Shaping a nanobody against the helical face of PatD

A tryptophan at the end of an alanine-rich helix is the landmark of this site on the heterocyst frequency control protein PatD, from unclassified Synechococcales. All structures and binding effects described here are predictions, and none has been measured.

The target sequence is MCKFSLPKNYSQTLQSFEAQLATIAAMLWADSVDQLATQAQTLQQYFQHHIQPLDAEQLPTEQRSRFRSVQTELHRQMRLLQTDLLFLRNAHQADTASQRQQQVGDRLVSLRNYCAVLRQESGEESP

The starting nanobody is QVQLQESGGGLVQAGGSLRLSCAASGSILSNNLLGWYRQAPGKEREFVAAIDDGFTTSYADSVKGRFTISRDNAKNTVYLQMNSLKPEDTAVYYCAVVSMGPRLSYYWGQGTQVTVSS

The predicted pose of the binder on its target:
């Protein structure tokens, strides 16, 4: 059993972040460039202010190292998302734009997967 | 496989209201984001509204305050309540399932026409 024992506010904070990832996913394949940029900025600010400060010391000792490892990976994925979005914004040809949209989509899935690892609860008992 | 059936489109006067429904069938409903999109003639498809499995909603700026998305998981149905309709809302409206599985995937409905006369 590799599930984390999170404080309630940590889980709620991660859920809000995942909701913002889903919002960006919903806009990604639509003509919503300005709204996408705005949502990405909101996501980045939320990450910096609410996700980065999550403290592994609030978890049981045996879970802390794994929690920090996932935090580090989340941070790396957020930096890569910023790069992916920049490349998408600068794509001027349809084939390039489609490839960059796919790359952003894959990044969003990766971020949500890391959040799911942090939030994993007893809920998986109901397939 | 997911099958999506939109209904509720039609002709309405400016200022009027319509409620779109999208019934989903198949097994891919939990843990997915449901959305409405629209495409006017000669334009690219645009995002209108989305609702996730936790009932968190998002809206395009152009419809915020006028449109409301909701879902009924027992009926596998998503709704779009459209109030204060304007001629620029005229479009084919598409329902979609947005799946964040191994890759980001979209499953589209057939579309329903909404026409708003002045």

Numbering is sequential along each chain, not by an antibody scheme. Residues belong to the binder unless attributed to the target.

The first variant puts tyrosine in place of Arg103 and valine in place of Leu104, in the CDR3 loop. The arginine touches target Gln102 and forms a salt bridge with target Asp106, while the leucine meets target Ala25 and Gly105. As modeled, the pair appears to impair binding severely. No reliable complex emerges, so the cause is unclear.

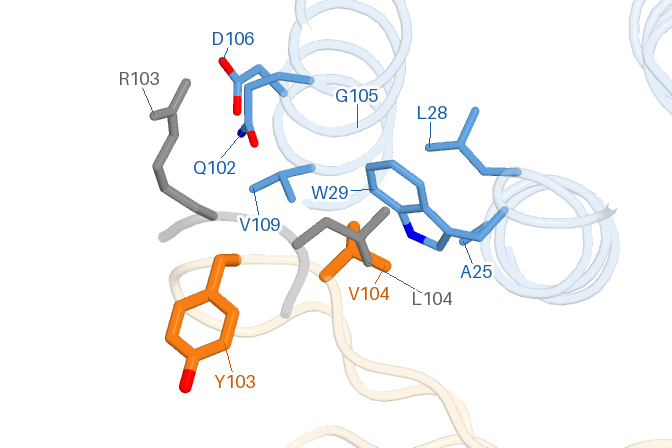
Tyr103 and Val104 near target Ala25, Gln102 and Asp106, with old side chains gray, new ones orange and target residues blue. Throughout, dashed lines are the polar contacts of just the one model drawn; some don't hold up in repeat predictions, and the text doesn't count them.

Tryptophan in place of Met100 alters a CDR3 residue lying against target Ala22, Leu108, Val109 and Arg112. This variant is predicted to bind more avidly than the start, and becomes the working design. The indole keeps those partners and adds target Leu21 and Ala25, probably filling the hydrophobic space between the helices more completely.

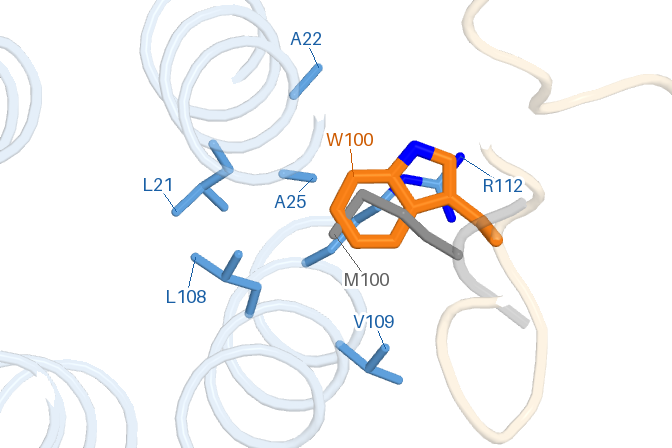
Trp100 among target Leu21, Ala22, Ala25, Leu108, Val109 and Arg112.

Next come phenylalanine in place of Leu104, which touches target Ala25, Gly105 and Val109, and tryptophan in place of CDR3 Tyr106, which rests on target Trp29 and hydrogen-bonds to the backbone of target Ala25. With both present, PatD is predicted to be engaged far worse than by the working design. No dependable binding arrangement is found; the larger rings may together overcrowd the interface.

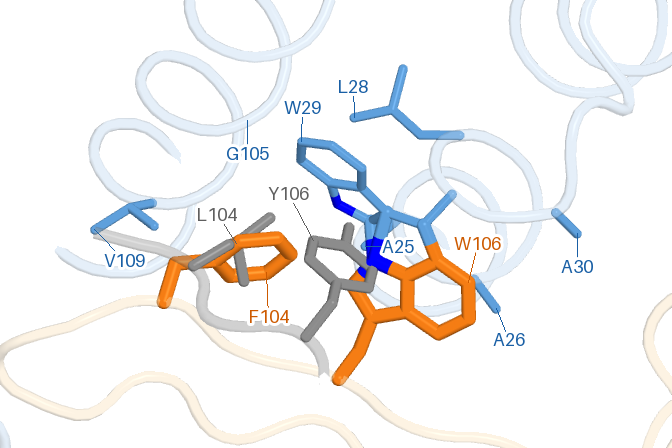
Phe104 and Trp106 near target Ala25, Trp29 and Gly105.

Phenylalanine in place of Tyr106 removes only the hydroxyl that bonds to target Ala25. If it is applied, binding is expected to fall sharply. The ring now touches target Ala26 and Trp29, the binder shifts, and framework Tyr37 trades its hydrogen bond to the backbone of target Ala26 for one to target Thr23. A ring this large may need its polar anchor to sit well.

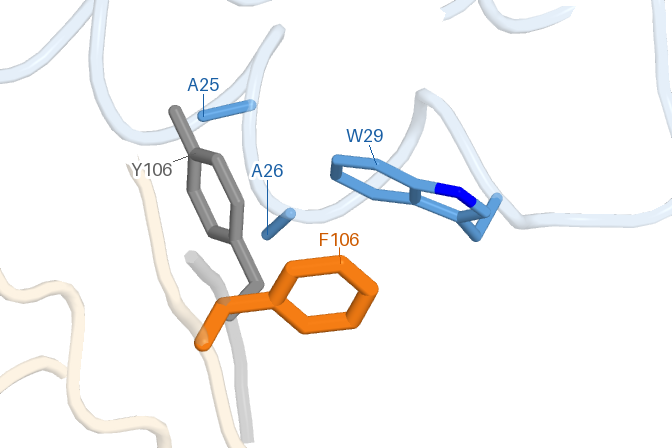
Phe106 beside target Ala25, Ala26 and Trp29, with the old binder superimposed on the new pose.

Another variant combines arginine in place of CDR2 Gly54, arginine in place of CDR3 Ser105 and histidine in place of Tyr106. Of the old residues, only the tyrosine contacts PatD consistently. The binder ends up with better predicted binding, and all three substitutions are kept. Arg54 pairs with target Glu121, though near the like charge of target Arg119, Arg105 finds no regular partner, and His106 retains target Trp29. Framework Arg45 and Trp108 also gain contacts, but no single substitution can be credited.

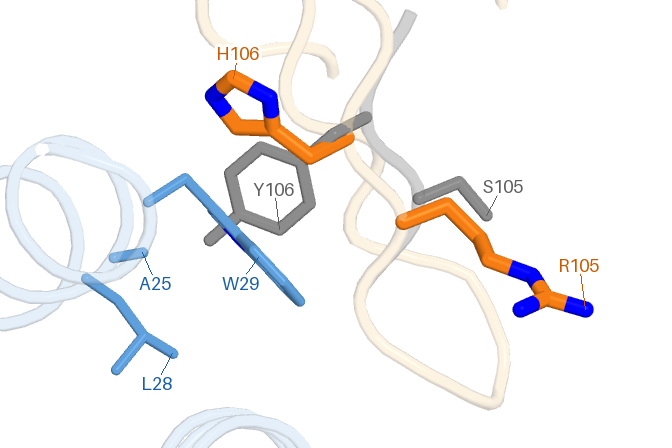
His106 and Arg105, with target Ala25, Leu28 and Trp29.

Phenylalanine in place of CDR1 Asn31, valine in place of CDR2 Ser58 and isoleucine in place of CDR3 Val98 follow. The serine hydrogen-bonds to target Thr23, whereas the others only graze PatD. In the model, this combination appears to weaken binding. Phe31 finds no lasting contact, Ile98 meets target Ala26, and Val58 touches target Thr23 without the hydrogen bond, a plausible part of the cost.

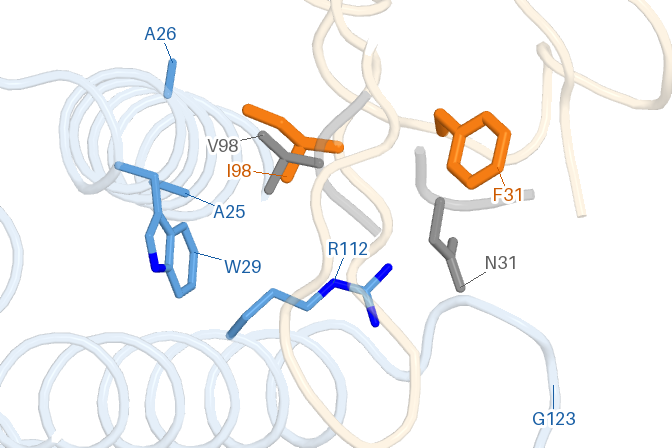
Ile98 and Phe31, with target Ala26, Trp29 and Arg112.

Serine in place of Arg103 removes the salt bridge to target Asp106. The variant is expected to bind about as well as the working design, which is retained. Serine only brushes target Asp106 and Val109, suggesting that the bridge contributes little, as is common for charge pairs exposed to water.

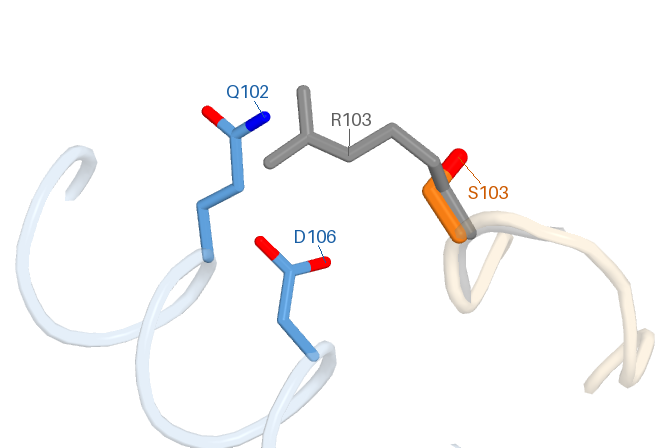
Ser103 near target Gln102 and Asp106.

Glycine in place of both Asn31 and CDR3 Pro102, which make only glancing contacts, accompanies arginine in place of CDR1 Leu33, which covers target Ala22 and Ala26. With these in place, computed engagement of PatD is far poorer, and no credible complex forms. A charge on the alanine patch could be responsible, as could the added loop flexibility.

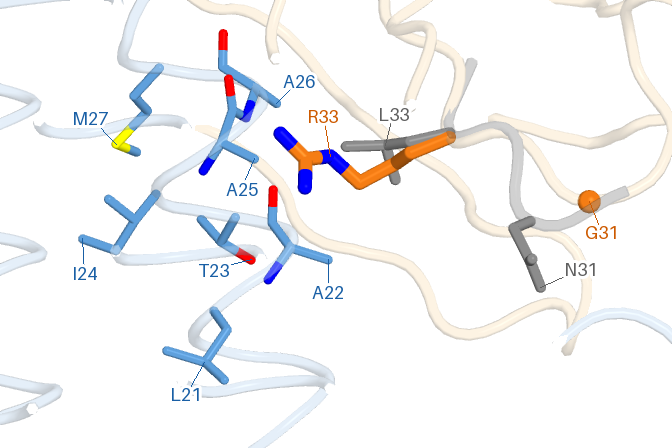
Arg33 and Gly31, superimposed on the earlier pose, with target Ala22, Ala25 and Ala26.

Asparagine in place of CDR2 Thr56 and alanine in place of His106 change residues touching target Ala19 and Trp29, respectively. If both are applied, binding is predicted to rise, and they enter the working design. Each keeps its partner, while Tyr37 and Val98 now also lie against target Trp29. The small alanine may let its neighbors close around that ring, although its effect is not isolated.

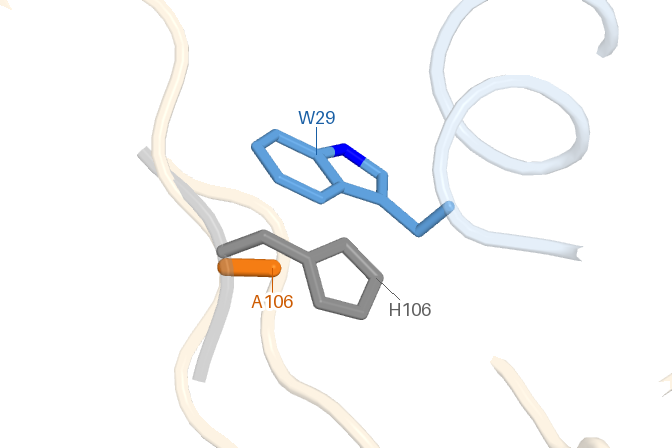
Ala106 beside target Trp29.

Asparagine in place of Arg54 removes a charge that now pairs with target Glu18 and remains near target Arg119. The binder ends up with much the same predicted affinity, and arginine stays. Asn54 holds no contact, so the lost attraction and the relieved repulsion may roughly cancel.

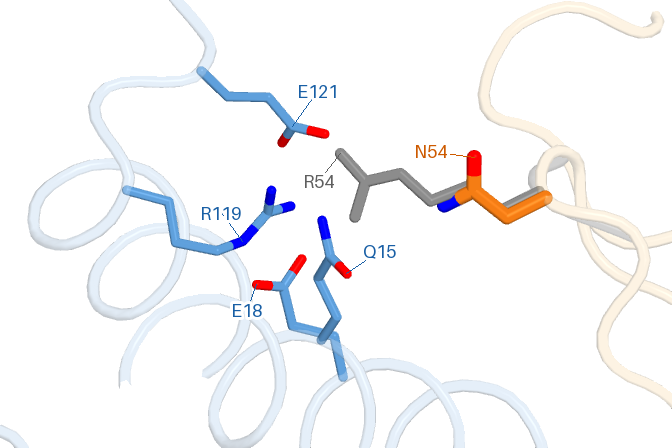
Asn54, with target Glu18, Arg119 and Glu121.

Tyrosine in place of CDR2 Asp52, leucine in place of Ser58 and glycine in place of Ala106 come together. The aspartate skims target Ala19 and Ala22, and the other two contact target Thr23 and Trp29. The modeled effect is a large loss of binding. Tyr52 gains a hydrogen bond to target Glu18, but Leu58 cannot bond to target Thr23 and Gly106 scarcely reaches target Trp29. The binder shifts, loosening Leu33 and Tyr37, which probably outweighs the new contacts.

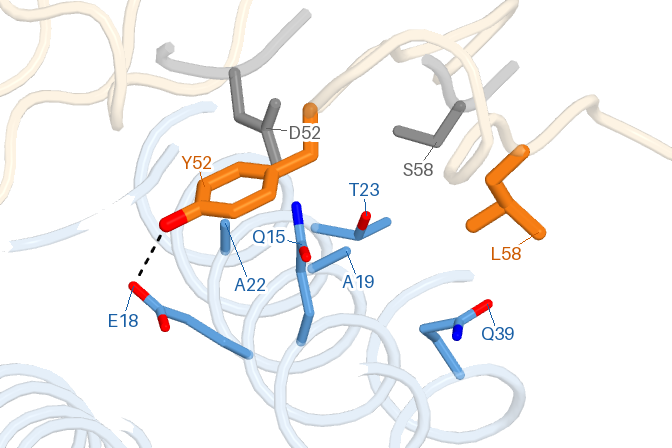
Tyr52 and Leu58 near target Glu18, Ala19, Ala22 and Thr23.

Within CDR3, asparagine in place of Arg103, valine in place of Leu104 and proline in place of Ala106 alter contacts spanning target Ala25, Trp29, Gln102, Gly105 and Asp106. This variant is predicted to bind less avidly than the working design. Asn103 makes only slight contact and Pro106 keeps target Trp29. Val104 gains a backbone hydrogen bond to target Gln102 but loses target Ala25 and Trp29, perhaps being too short to span both helices.

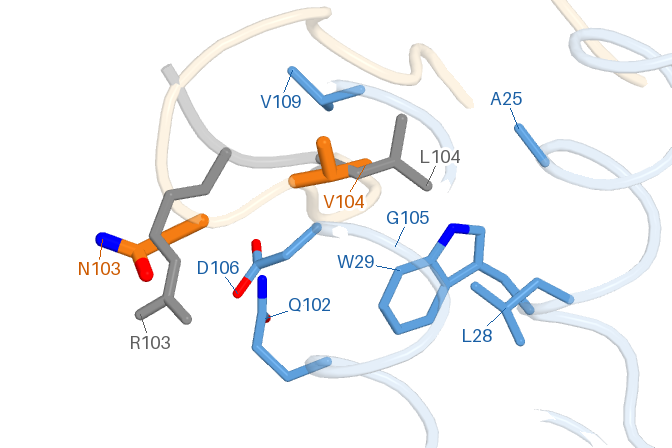
Val104 and Asn103, with target Trp29, Gln102, Gly105 and Asp106.

Aspartate in place of Leu33, which covers target Ala22, Ala25 and Ala26, is joined by isoleucine in place of Val98 and leucine in place of Ala106, both neighbors of target Trp29. With these present, PatD is expected to be engaged less well. Asp33 and Ile98 touch only target Ala22, Leu106 adds target Ala26, and Tyr37 loses its hydrogen bond as the binder moves. A carboxylate probably suits this nonpolar patch poorly, though added bulk may contribute.

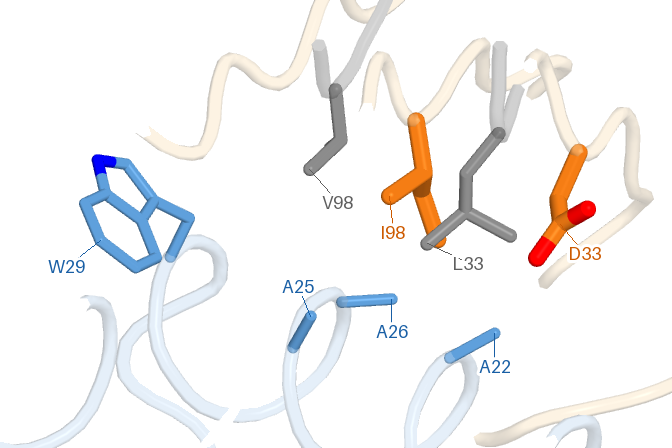
Asp33 and Ile98 near target Ala22, Ala25, Ala26 and Trp29.

Threonine in place of Arg54 and glutamate in place of Ser58 replace the partners of target Glu18 and Thr23. If they are applied, predicted binding goes down. Neither new residue keeps a contact, and Leu33 loses target Ala25 and Ala26. Since asparagine is tolerated at position 54, the change at 58 is the likelier cause.

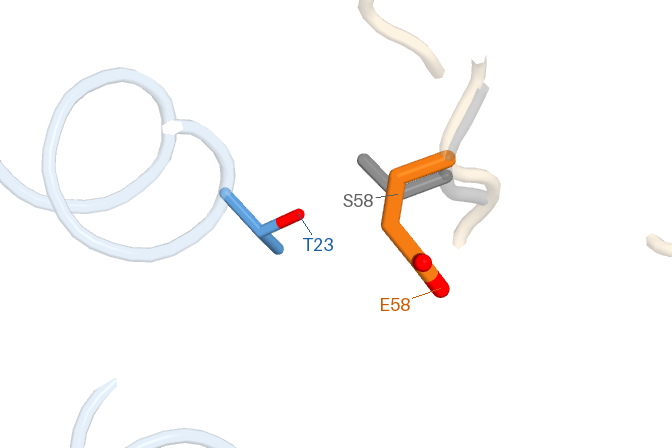
Glu58 near target Thr23.

Methionine in place of Trp100, between the helices, is paired with phenylalanine in place of Ala106, beside target Trp29. When modeled, the pair appears to impair binding greatly. Met100 keeps the tryptophan's partners and Phe106 adds target Ala25 and Ala26, which Leu33 loses. Both substitutions may cost something, since each residue also fares worse in an earlier single comparison.

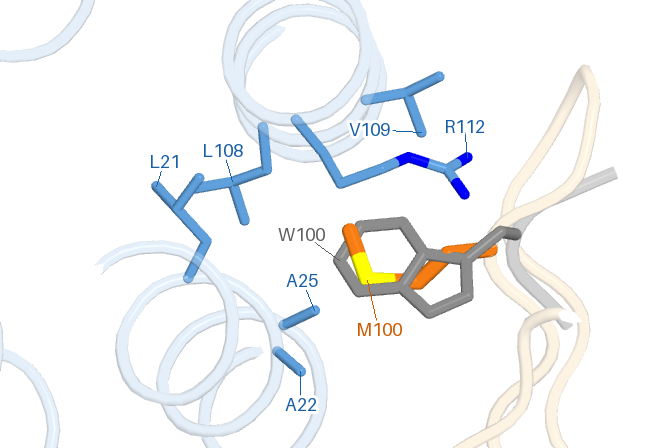
Met100 among target Ala22, Ala25, Leu108, Val109 and Arg112.

Serine in place of CDR2 Thr57, which has no regular partner, accompanies isoleucine in place of Val98, which touches target Trp29. The variant is expected to bind about as well as the working design and is not adopted. Ser57 remains free, Ile98 adds target Ala26, and Asp53 pairs with target Arg112. The contacts do not explain why these gains bring no benefit.

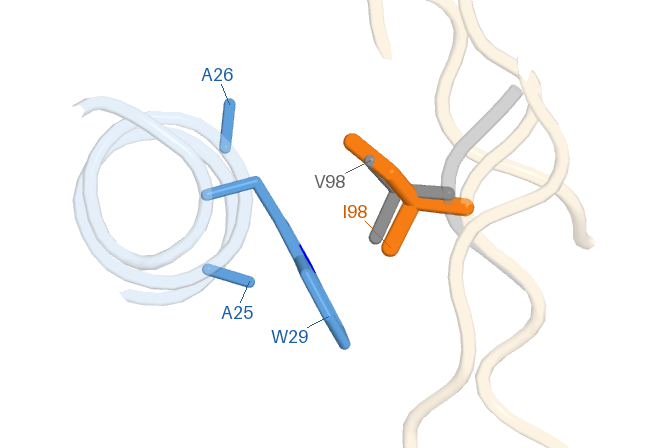
Ile98 beside target Ala25, Ala26 and Trp29.

The best design overall, predicted to bind far better than the start, carries Arg54, Asn56, Trp100, Arg105 and Ala106. Its sequence is QVQLQESGGGLVQAGGSLRLSCAASGSILSNNLLGWYRQAPGKEREFVAAIDDRFNTSYADSVKGRFTISRDNAKNTVYLQMNSLKPEDTAVYYCAVVSWGPRLRAYWGQGTQVTVSS

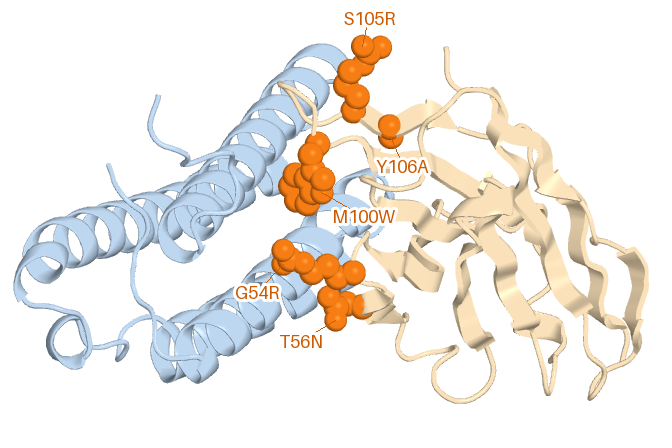
The final complex, with PatD pale blue, the binder pale orange and side chains that differ from the start as orange spheres.

The predictions favor a close nonpolar fit over target Ala22, Ala25, Ala26 and Trp29 and the neighboring helix. Tryptophan at position 100 is the only individually isolated gain. Leucines at 33 and 104 and alanine at 106 are supported by combined substitutions, with Tyr37, Val98 and Trp108 completing the enclosure of target Trp29. Framework Tyr37, Arg45 and Phe47 supply hydrogen bonds, and a small hydroxyl side chain at 58 appears to suit target Thr23, whereas the salt bridges from 54 and 103 each seem dispensable. The predictions argue against phenylalanine at 106 and, less directly, against charge at 33, larger residues at 58, and enlarging 104 and 106 together.